Side-chain substitutions in a minibinder against holo-[acyl-carrier-protein] synthase

A tyrosine on one strand of holo-[acyl-carrier-protein] synthase from Actinomycetes offers a binder both an aromatic surface and a hydrogen-bonding partner. It belongs to a site built from strands and helices, addressed here by a 68-residue minibinder. All structures and binding outcomes below are computational predictions, and none has been measured.

Target sequence: MDHQQIFRDLGAAALATAGRPLSGIGIDLVAISHFSGQLAQPGSSFRTIFTAREQRACLVAADPDASFAARWAAREAFIKAWSQALYGHQPAIADTVEVFSQIEVLLDAWHRPALVLSGEVKEAFECSLPPAQICISLSHDGNYAAAIAVICQQ

Starting binder sequence: KSFEEKALDAFEEGLQDLKNKIDKLYEETPLGTGEQRLKAYKEIQKMKDDMLENFLERVKELEEEANQ

Computed backbone of the complex, before any changes:
């Protein structure tokens, strides 16, 4: 298994997106086995992190654990990108479980991922930055899922 | 090597280093209690933040070299 190819593919996506003015960039790397073990614990936040739509998509995927871990990585990458974009200002949102369900990862008909913000997160994002586009890339290989999020001014 | 190739190399190295650090932390750190797991989580978040900061600083250095 070639873990280095997944890393290089994410880097290429990041550089391709950087042709637009950047507001922030974030990355995340998640050990799938450890993440899945946490989700299996009684009282886990699983039901409140992922939307019903995401749960349906992940449970029918070839590797459900990897699919969940990749979507978690995308959420964390976005939060880091947003935090970078807000440098010097107060955090725009609380770090609570309800926040994560408002950061949804959806695939289009061609399996391209996008973040869809809702509720308080959407409002906070739109109030905290000039009009911006959120671009994400995510992948998994072996025991790791990885994601990158880029926030570009429009 | 071009600026883009050097930047991609730096990104790949950063992610590989991060993976190695996470693997080492899980191998060496007890994770039996909630307190231990929370501490490990925070340590790993710091490693991720450091990786990105180092990468972005490296990109700035590479841009300055390309403009000389």

In the starting model, the binder's first helix meets this tyrosine, Tyr144, and runs along the target helix bearing Phe7 and Arg8. Its second helix lies against the target strand from Ile25 to Leu29 and reaches the target's Glu76 and Lys80. Each design is made from the best design so far and compared with it.

1. E5W with L8I renders the binder less potent in predicted binding. In the first helix, Glu5 has no steady partner, while Leu8 rests against the target's Gly11 and Ala12. The variant cannot be placed with confidence. Isoleucine, branched close to the backbone, may fit these small residues poorly, but its effect cannot be separated from that of the tryptophan.

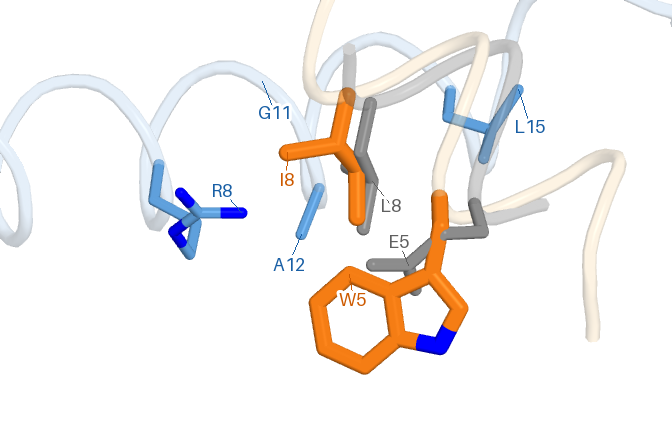
L8I and E5W near target Arg8, Gly11, Ala12 and Leu15, with old side chains gray, new ones orange and target residues blue. Dashes in these pictures mark polar contacts in a single prediction; the text goes by what most predictions agree on, which may be fewer bonds.

2. For Y41R, the direction of predicted binding is downward. Tyr41, in the second helix, hydrogen-bonds to target Glu76. Arginine could in principle pair with that carboxylate, yet no reliable pose emerges, suggesting that a complementary charge does not replace the shape and rigidity of the ring.

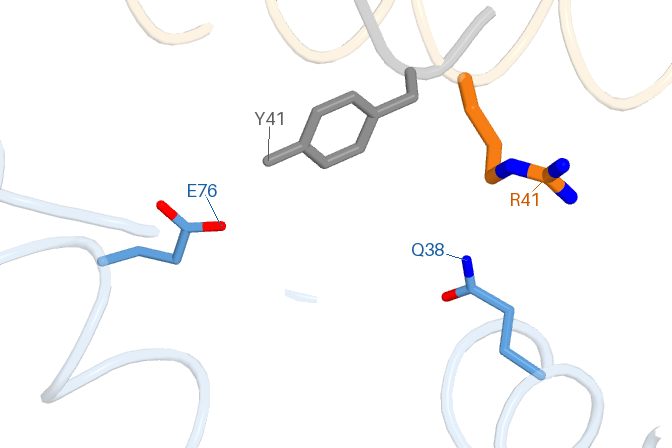
Y41R with target Gln38 and Glu76.

3. Following Y26S and L56H, the binder is predicted to bind more weakly. Its Tyr26 lies against target Ala31 and His34, whereas its Leu56 only grazes target Gln84. The new placement is uncertain; loss of the aromatic surface, a more polar residue at position 56, or both could be responsible.

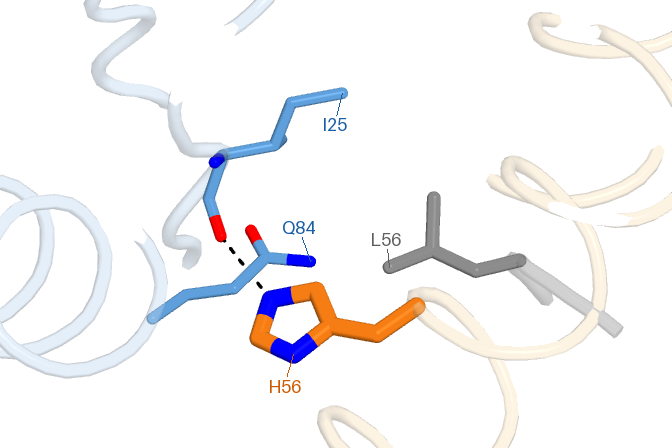
L56H with target Ile25 and Gln84.

4. Q16N with L52M has essentially no effect on modelled binding. The binder's Asn16 settles against target Phe7, which Gln16 only brushes, and Met52 covers target Ile25 and Ile27 as leucine does. A flexible hydrophobic side chain seems an adequate substitute on this strand, but the starting design is retained.

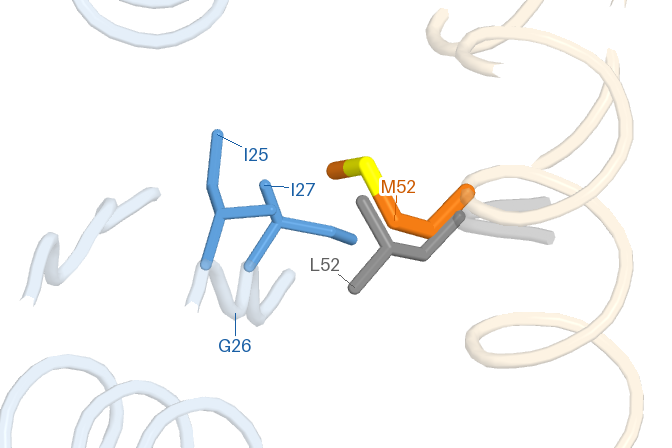
L52M with target Ile25, Gly26 and Ile27.

5. Bearing L8A and I22G, the binder is expected to bind less strongly. These substitutions cut back the first-helix side chains that meet target Gly11 and Ala12 and target Tyr144, respectively, and no dependable pose remains. Lost hydrophobic surface is a plausible cause, and glycine may also loosen the helix.

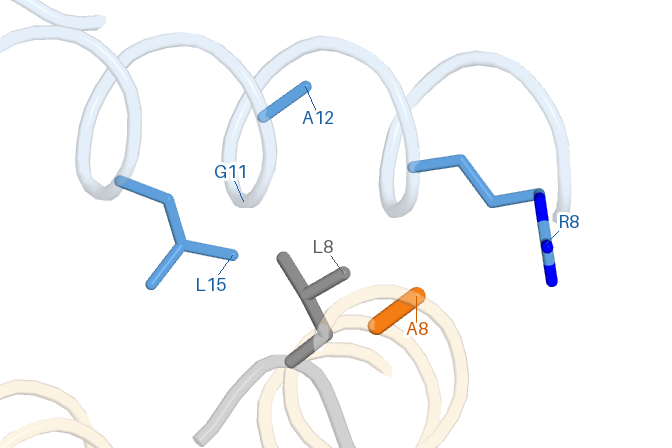
L8A with target Arg8, Gly11, Ala12 and Leu15.

6. Q16K and K48D render the binder less potent in the prediction. Its Gln16 is marginal to the interface, but its Lys48 forms a salt bridge with target Asp28 and a hydrogen bond to the backbone of target Leu29. Aspartate would set one negative charge near another, a likely penalty, although the pose is unresolved and Lys16 may contribute.

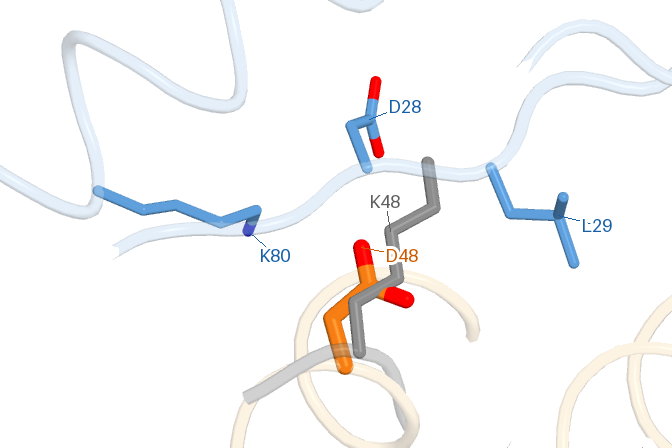
K48D, laid onto the earlier design's pose, with target Asp28, Leu29 and Lys80.

7. With D9N, predicted binding moves in neither direction to any real extent. The salt bridge from binder Asp9 to target Arg8 becomes a hydrogen bond from Asn9, so a neutral polar partner appears sufficient here. The substitution is not carried forward.

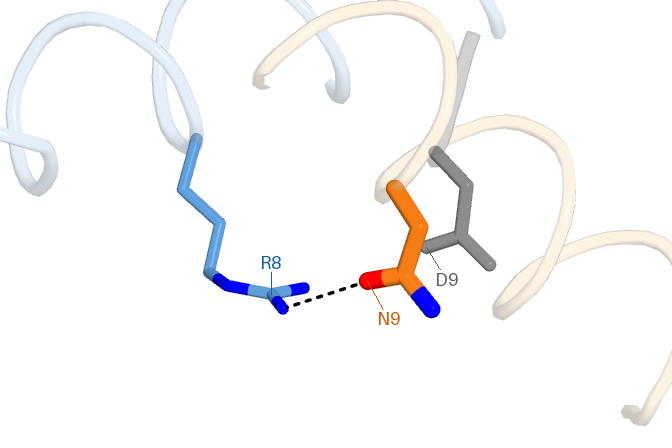
D9N with target Arg8.

8. L56A is favorable for predicted binding and gives the best design so far. Leu56 only skims target Gln84, and Ala56 is similarly peripheral to target Ile25 and Gln84. Elsewhere, binder Phe3, Leu52 and Phe55 gain contact with target Arg20, Lys80 and Ile25, respectively, while binder Ala7 leaves target Leu15 and binder Tyr41 and Gln45 lose their hydrogen bonds. The benefit may come from a reseating of the helices, since the alanine's own contacts explain little.

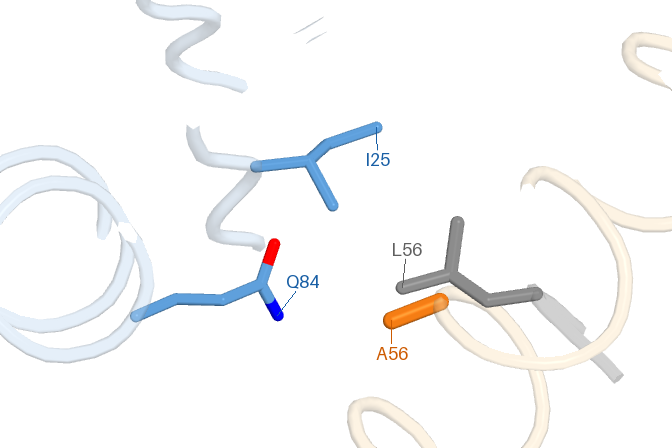
L56A with target Ile25 and Gln84.

9. Following D23E and Y26F, the Ala56 design is predicted to bind far more weakly. Beforehand, its Asp23 hydrogen-bonds to target Tyr144 and its Tyr26 leans on target His34; afterward, the binder has no trustworthy placement. An added methylene and a lost hydroxyl are small changes, which suggests that at least one of these positions has exacting requirements.

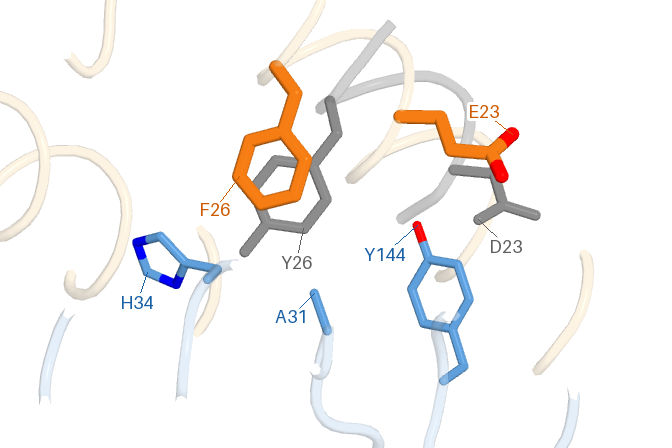
D23E and Y26F with target Ala31, His34 and Tyr144.

10. Bearing L8A and F55W, the binder has much lower computed affinity. Its Leu8 spans target Arg8, Gly11, Ala12 and Leu15, and its Phe55 covers target Ile25 and Ile27. The variant's contacts cannot be assigned. Both designs containing L8A fare poorly, consistent with alanine being too short, though neither isolates it.

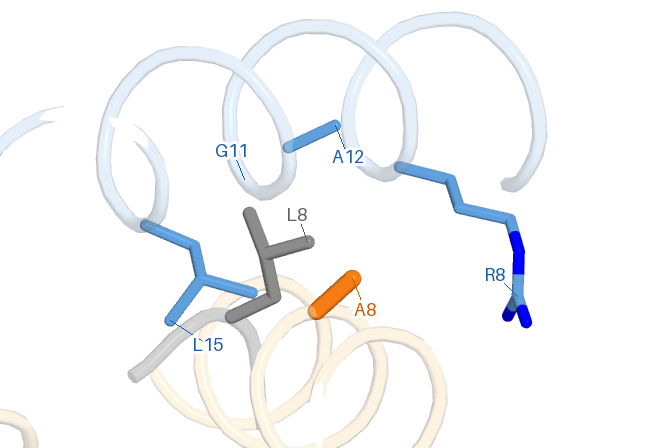
L8A beside target Arg8, Gly11, Ala12 and Leu15.

11. F55W alone renders the binder less potent in the model, though less severely than with L8A. Trp55 meets Ala14 and Leu15 on the target helix in place of the strand isoleucines. Binder Ala7, Glu12 and Leu15 gain contacts, but binder Phe11 loses target Phe7 and Ile27, and binder Phe3 loses target Arg20. In this background, the larger ring may disturb neighboring packing.

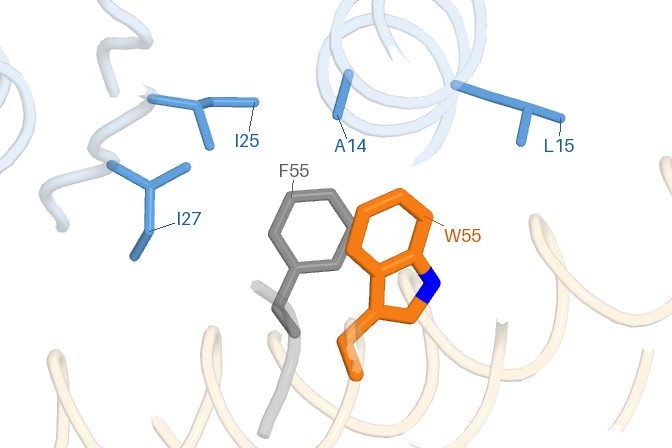
F55W with target Ala14, Leu15, Ile25 and Ile27.

12. F3M with L52I is strongly unfavorable for predicted binding. In the best design so far, Phe3 touches target Arg20, and Leu52 sits over target Gly26, Ile27 and Lys80. No clear pose survives. Since methionine is tolerated at position 52 in design 4, the branching of isoleucine may be the difficulty, but loss of the Phe3 ring could also matter.

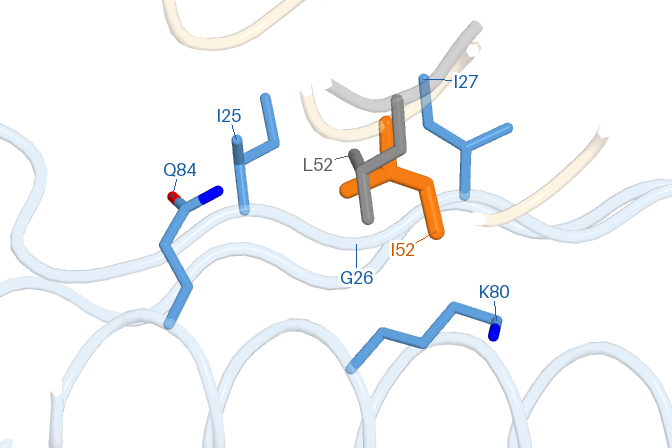
L52I, laid onto the earlier design's pose, with target Ile25, Gly26, Ile27, Lys80 and Gln84.

13. For D49P, predicted binding turns sharply downward. Binder Asp49 makes only glancing contact with target Lys80 in this background, so that contact hardly accounts for the loss of a credible pose. Proline lacks a backbone amide hydrogen and probably distorts the second helix next to Lys48.

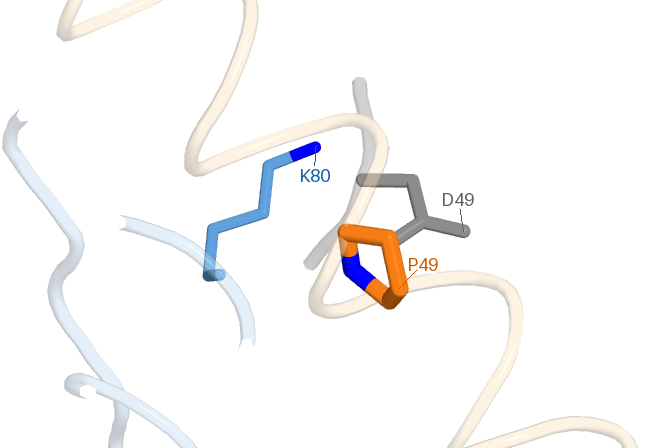
D49P with target Lys80.

14. Following Y26L and F55I, the binder is expected to bind much more weakly. Aliphatic side chains replace the rings that meet target His34 and target Ile25 and Ile27, respectively, and the arrangement of the complex becomes uncertain. One or both positions may need a broad aromatic face.

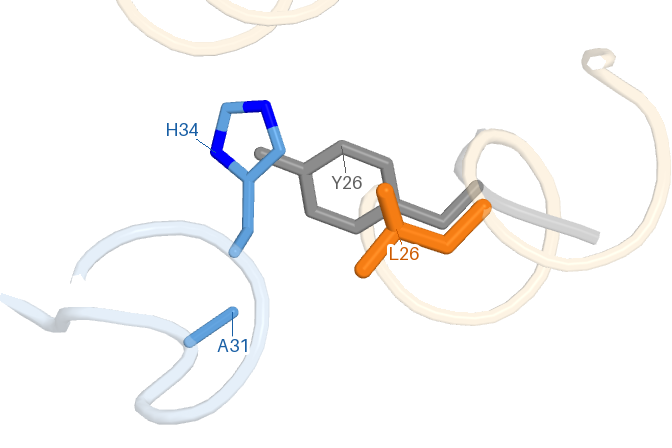
Y26L with target Ala31 and His34.

15. Bearing L15M and F55W, the binder is predicted to bind more strongly, and both substitutions join Ala56 in the best design so far. Binder Leu15 contacts target Phe7 and Ile27, whereas Met15 contacts Phe7 and Leu29. Trp55 again meets target Ala14 and Leu15. Binder Ala7 and Ile22 gain packing and Tyr41 recovers its bond to target Glu76, while binder Phe3, Phe11 and Lys48 give up some contact. Only Met15 distinguishes this design from design 11, so its flexibility may help the interface accommodate the tryptophan. L15M alone is untested.

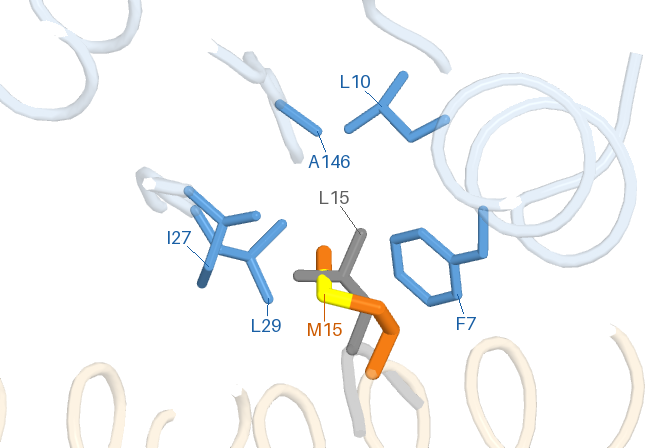
L15M with target Phe7, Leu10, Ile27, Leu29 and Ala146.

16. M15Y and I22M render the binder far less potent in predicted binding. Tyr15 keeps target Phe7 and Leu29 and adds Ala146, while Met22 keeps target Leu29 and Tyr144. Binder Lys48 regains its backbone hydrogen bond, but binder Glu12 and Lys19 lose target Gln4 and His3, and the salt bridge from binder Asp49 to target Lys80 breaks. The bulky tyrosine may displace the binder, although the local contacts do not explain so large a decline.

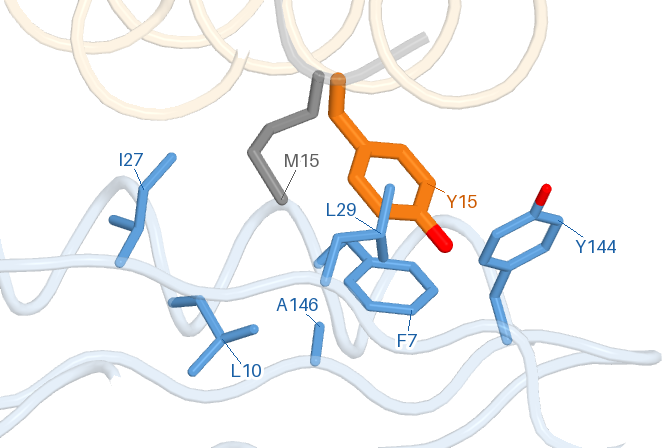
M15Y with target Phe7, Leu10, Ile27, Leu29, Tyr144 and Ala146.

17. For Q16I with A56L, the direction of predicted binding is upward, and both are carried forward. Ile16 lies against target Phe7 as glutamine does, but offers the ring a wholly nonpolar surface. The restored Leu56 reaches target Ile25, where Ala56 now has no steady contact. Either could supply the gain, and the contrast with design 8 suggests that the preferred size at position 56 may depend on its neighbors.

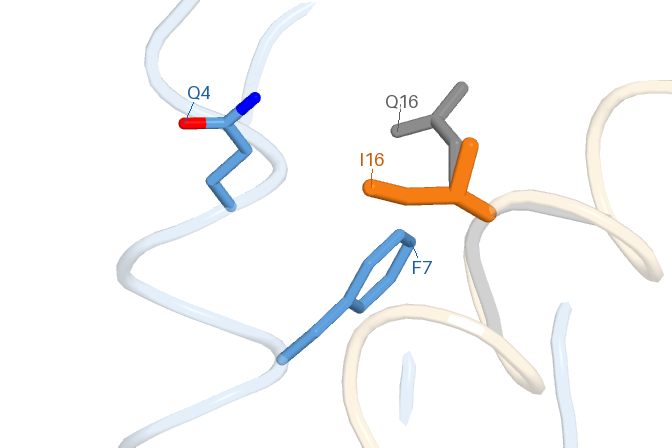
Q16I with target Gln4 and Phe7.

18. Following I16R and K19H, modelled binding is far weaker. Arg16 only brushes target Gln4 and Phe7, giving up the isoleucine's packing. His19 retains target His3 and Tyr144, adding a hydrogen bond to the former and contact with Phe7, but binder Phe11 and Glu12 lose packing against target Phe7 and Arg8, respectively. Poorer nonpolar coverage of Phe7 may outweigh the additions, though neither substitution is tested alone.

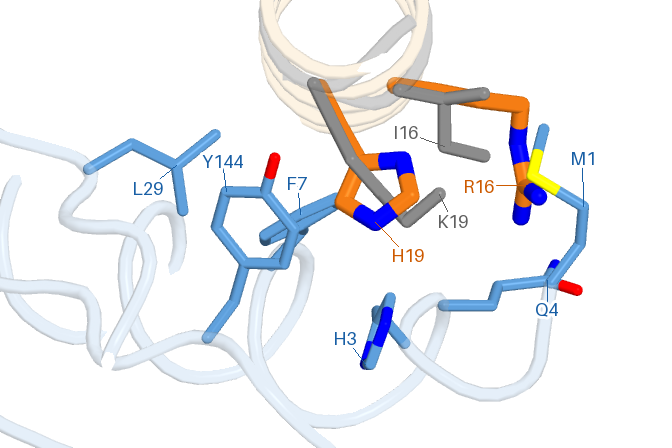
I16R and K19H with target His3, Gln4, Phe7 and Tyr144.

19. E12A with I16N is unfavorable for predicted binding. Ala12 still touches target Gln4 but cannot form the glutamate's salt bridge with target Arg8, and Asn16 presents a polar amide to target Phe7. Binder Leu8 gains contact with Arg8, while binder Ile22, Tyr26 and Leu56 lose target Tyr144, Ala31 and Ile25, respectively. The missing charge pair and looser packing may both contribute.

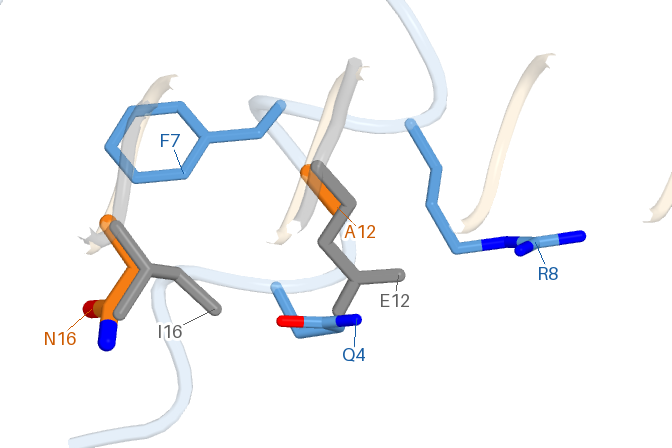
E12A and I16N with target Gln4, Phe7 and Arg8.

Design 17 is the best overall, with a confidently modelled interface and far better predicted binding than the starting design. It differs from the start by L15M, Q16I and F55W, position 56 having returned to leucine.

Final binder sequence: KSFEEKALDAFEEGMIDLKNKIDKLYEETPLGTGEQRLKAYKEIQKMKDDMLENWLERVKELEEEANQ

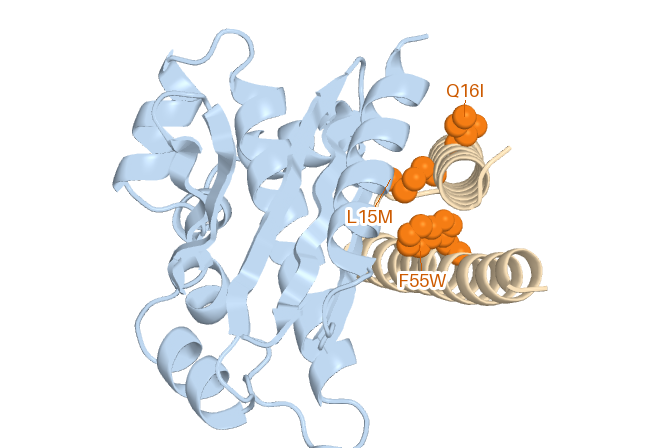
The final complex, with the target pale blue, the binder pale orange and side chains that differ from the start as orange spheres.

The predictions favor a continuous hydrophobic face over the target's Phe7 and its strand residues Ile25, Ile27 and Leu29. The binder supplies this through Phe11, Met15, Ile16, Leu18 and Ile22 in the first helix and Met51, Leu52 and Leu56 in the second. Binder Leu8 covers the target's small Gly11 and Ala12, and Trp55 reaches target Ala14 and Leu15. These side chains are best chosen together: tryptophan at position 55 is favored only in the company of the flexible methionine at 15.

Around this face, the favored design pairs binder Asp9 and Glu12 with target Arg8, Lys48 with target Asp28, and Gln45 and Asp49 with target Lys80, although a neutral amide also serves at position 9. It keeps a short hydrogen-bonding aspartate at 23 for target Tyr144, and tyrosines at 26 and 41 for target His34 and Glu76. The predictions disfavor proline at helical position 49 and arginine at 41. Less certainly, because the evidence comes from paired substitutions, they disfavor truncating binder positions 8, 12 or 22, isoleucine at 8, 52 or 55, replacing Tyr26, tyrosine at 15, positive charge at 16 and negative charge at 48.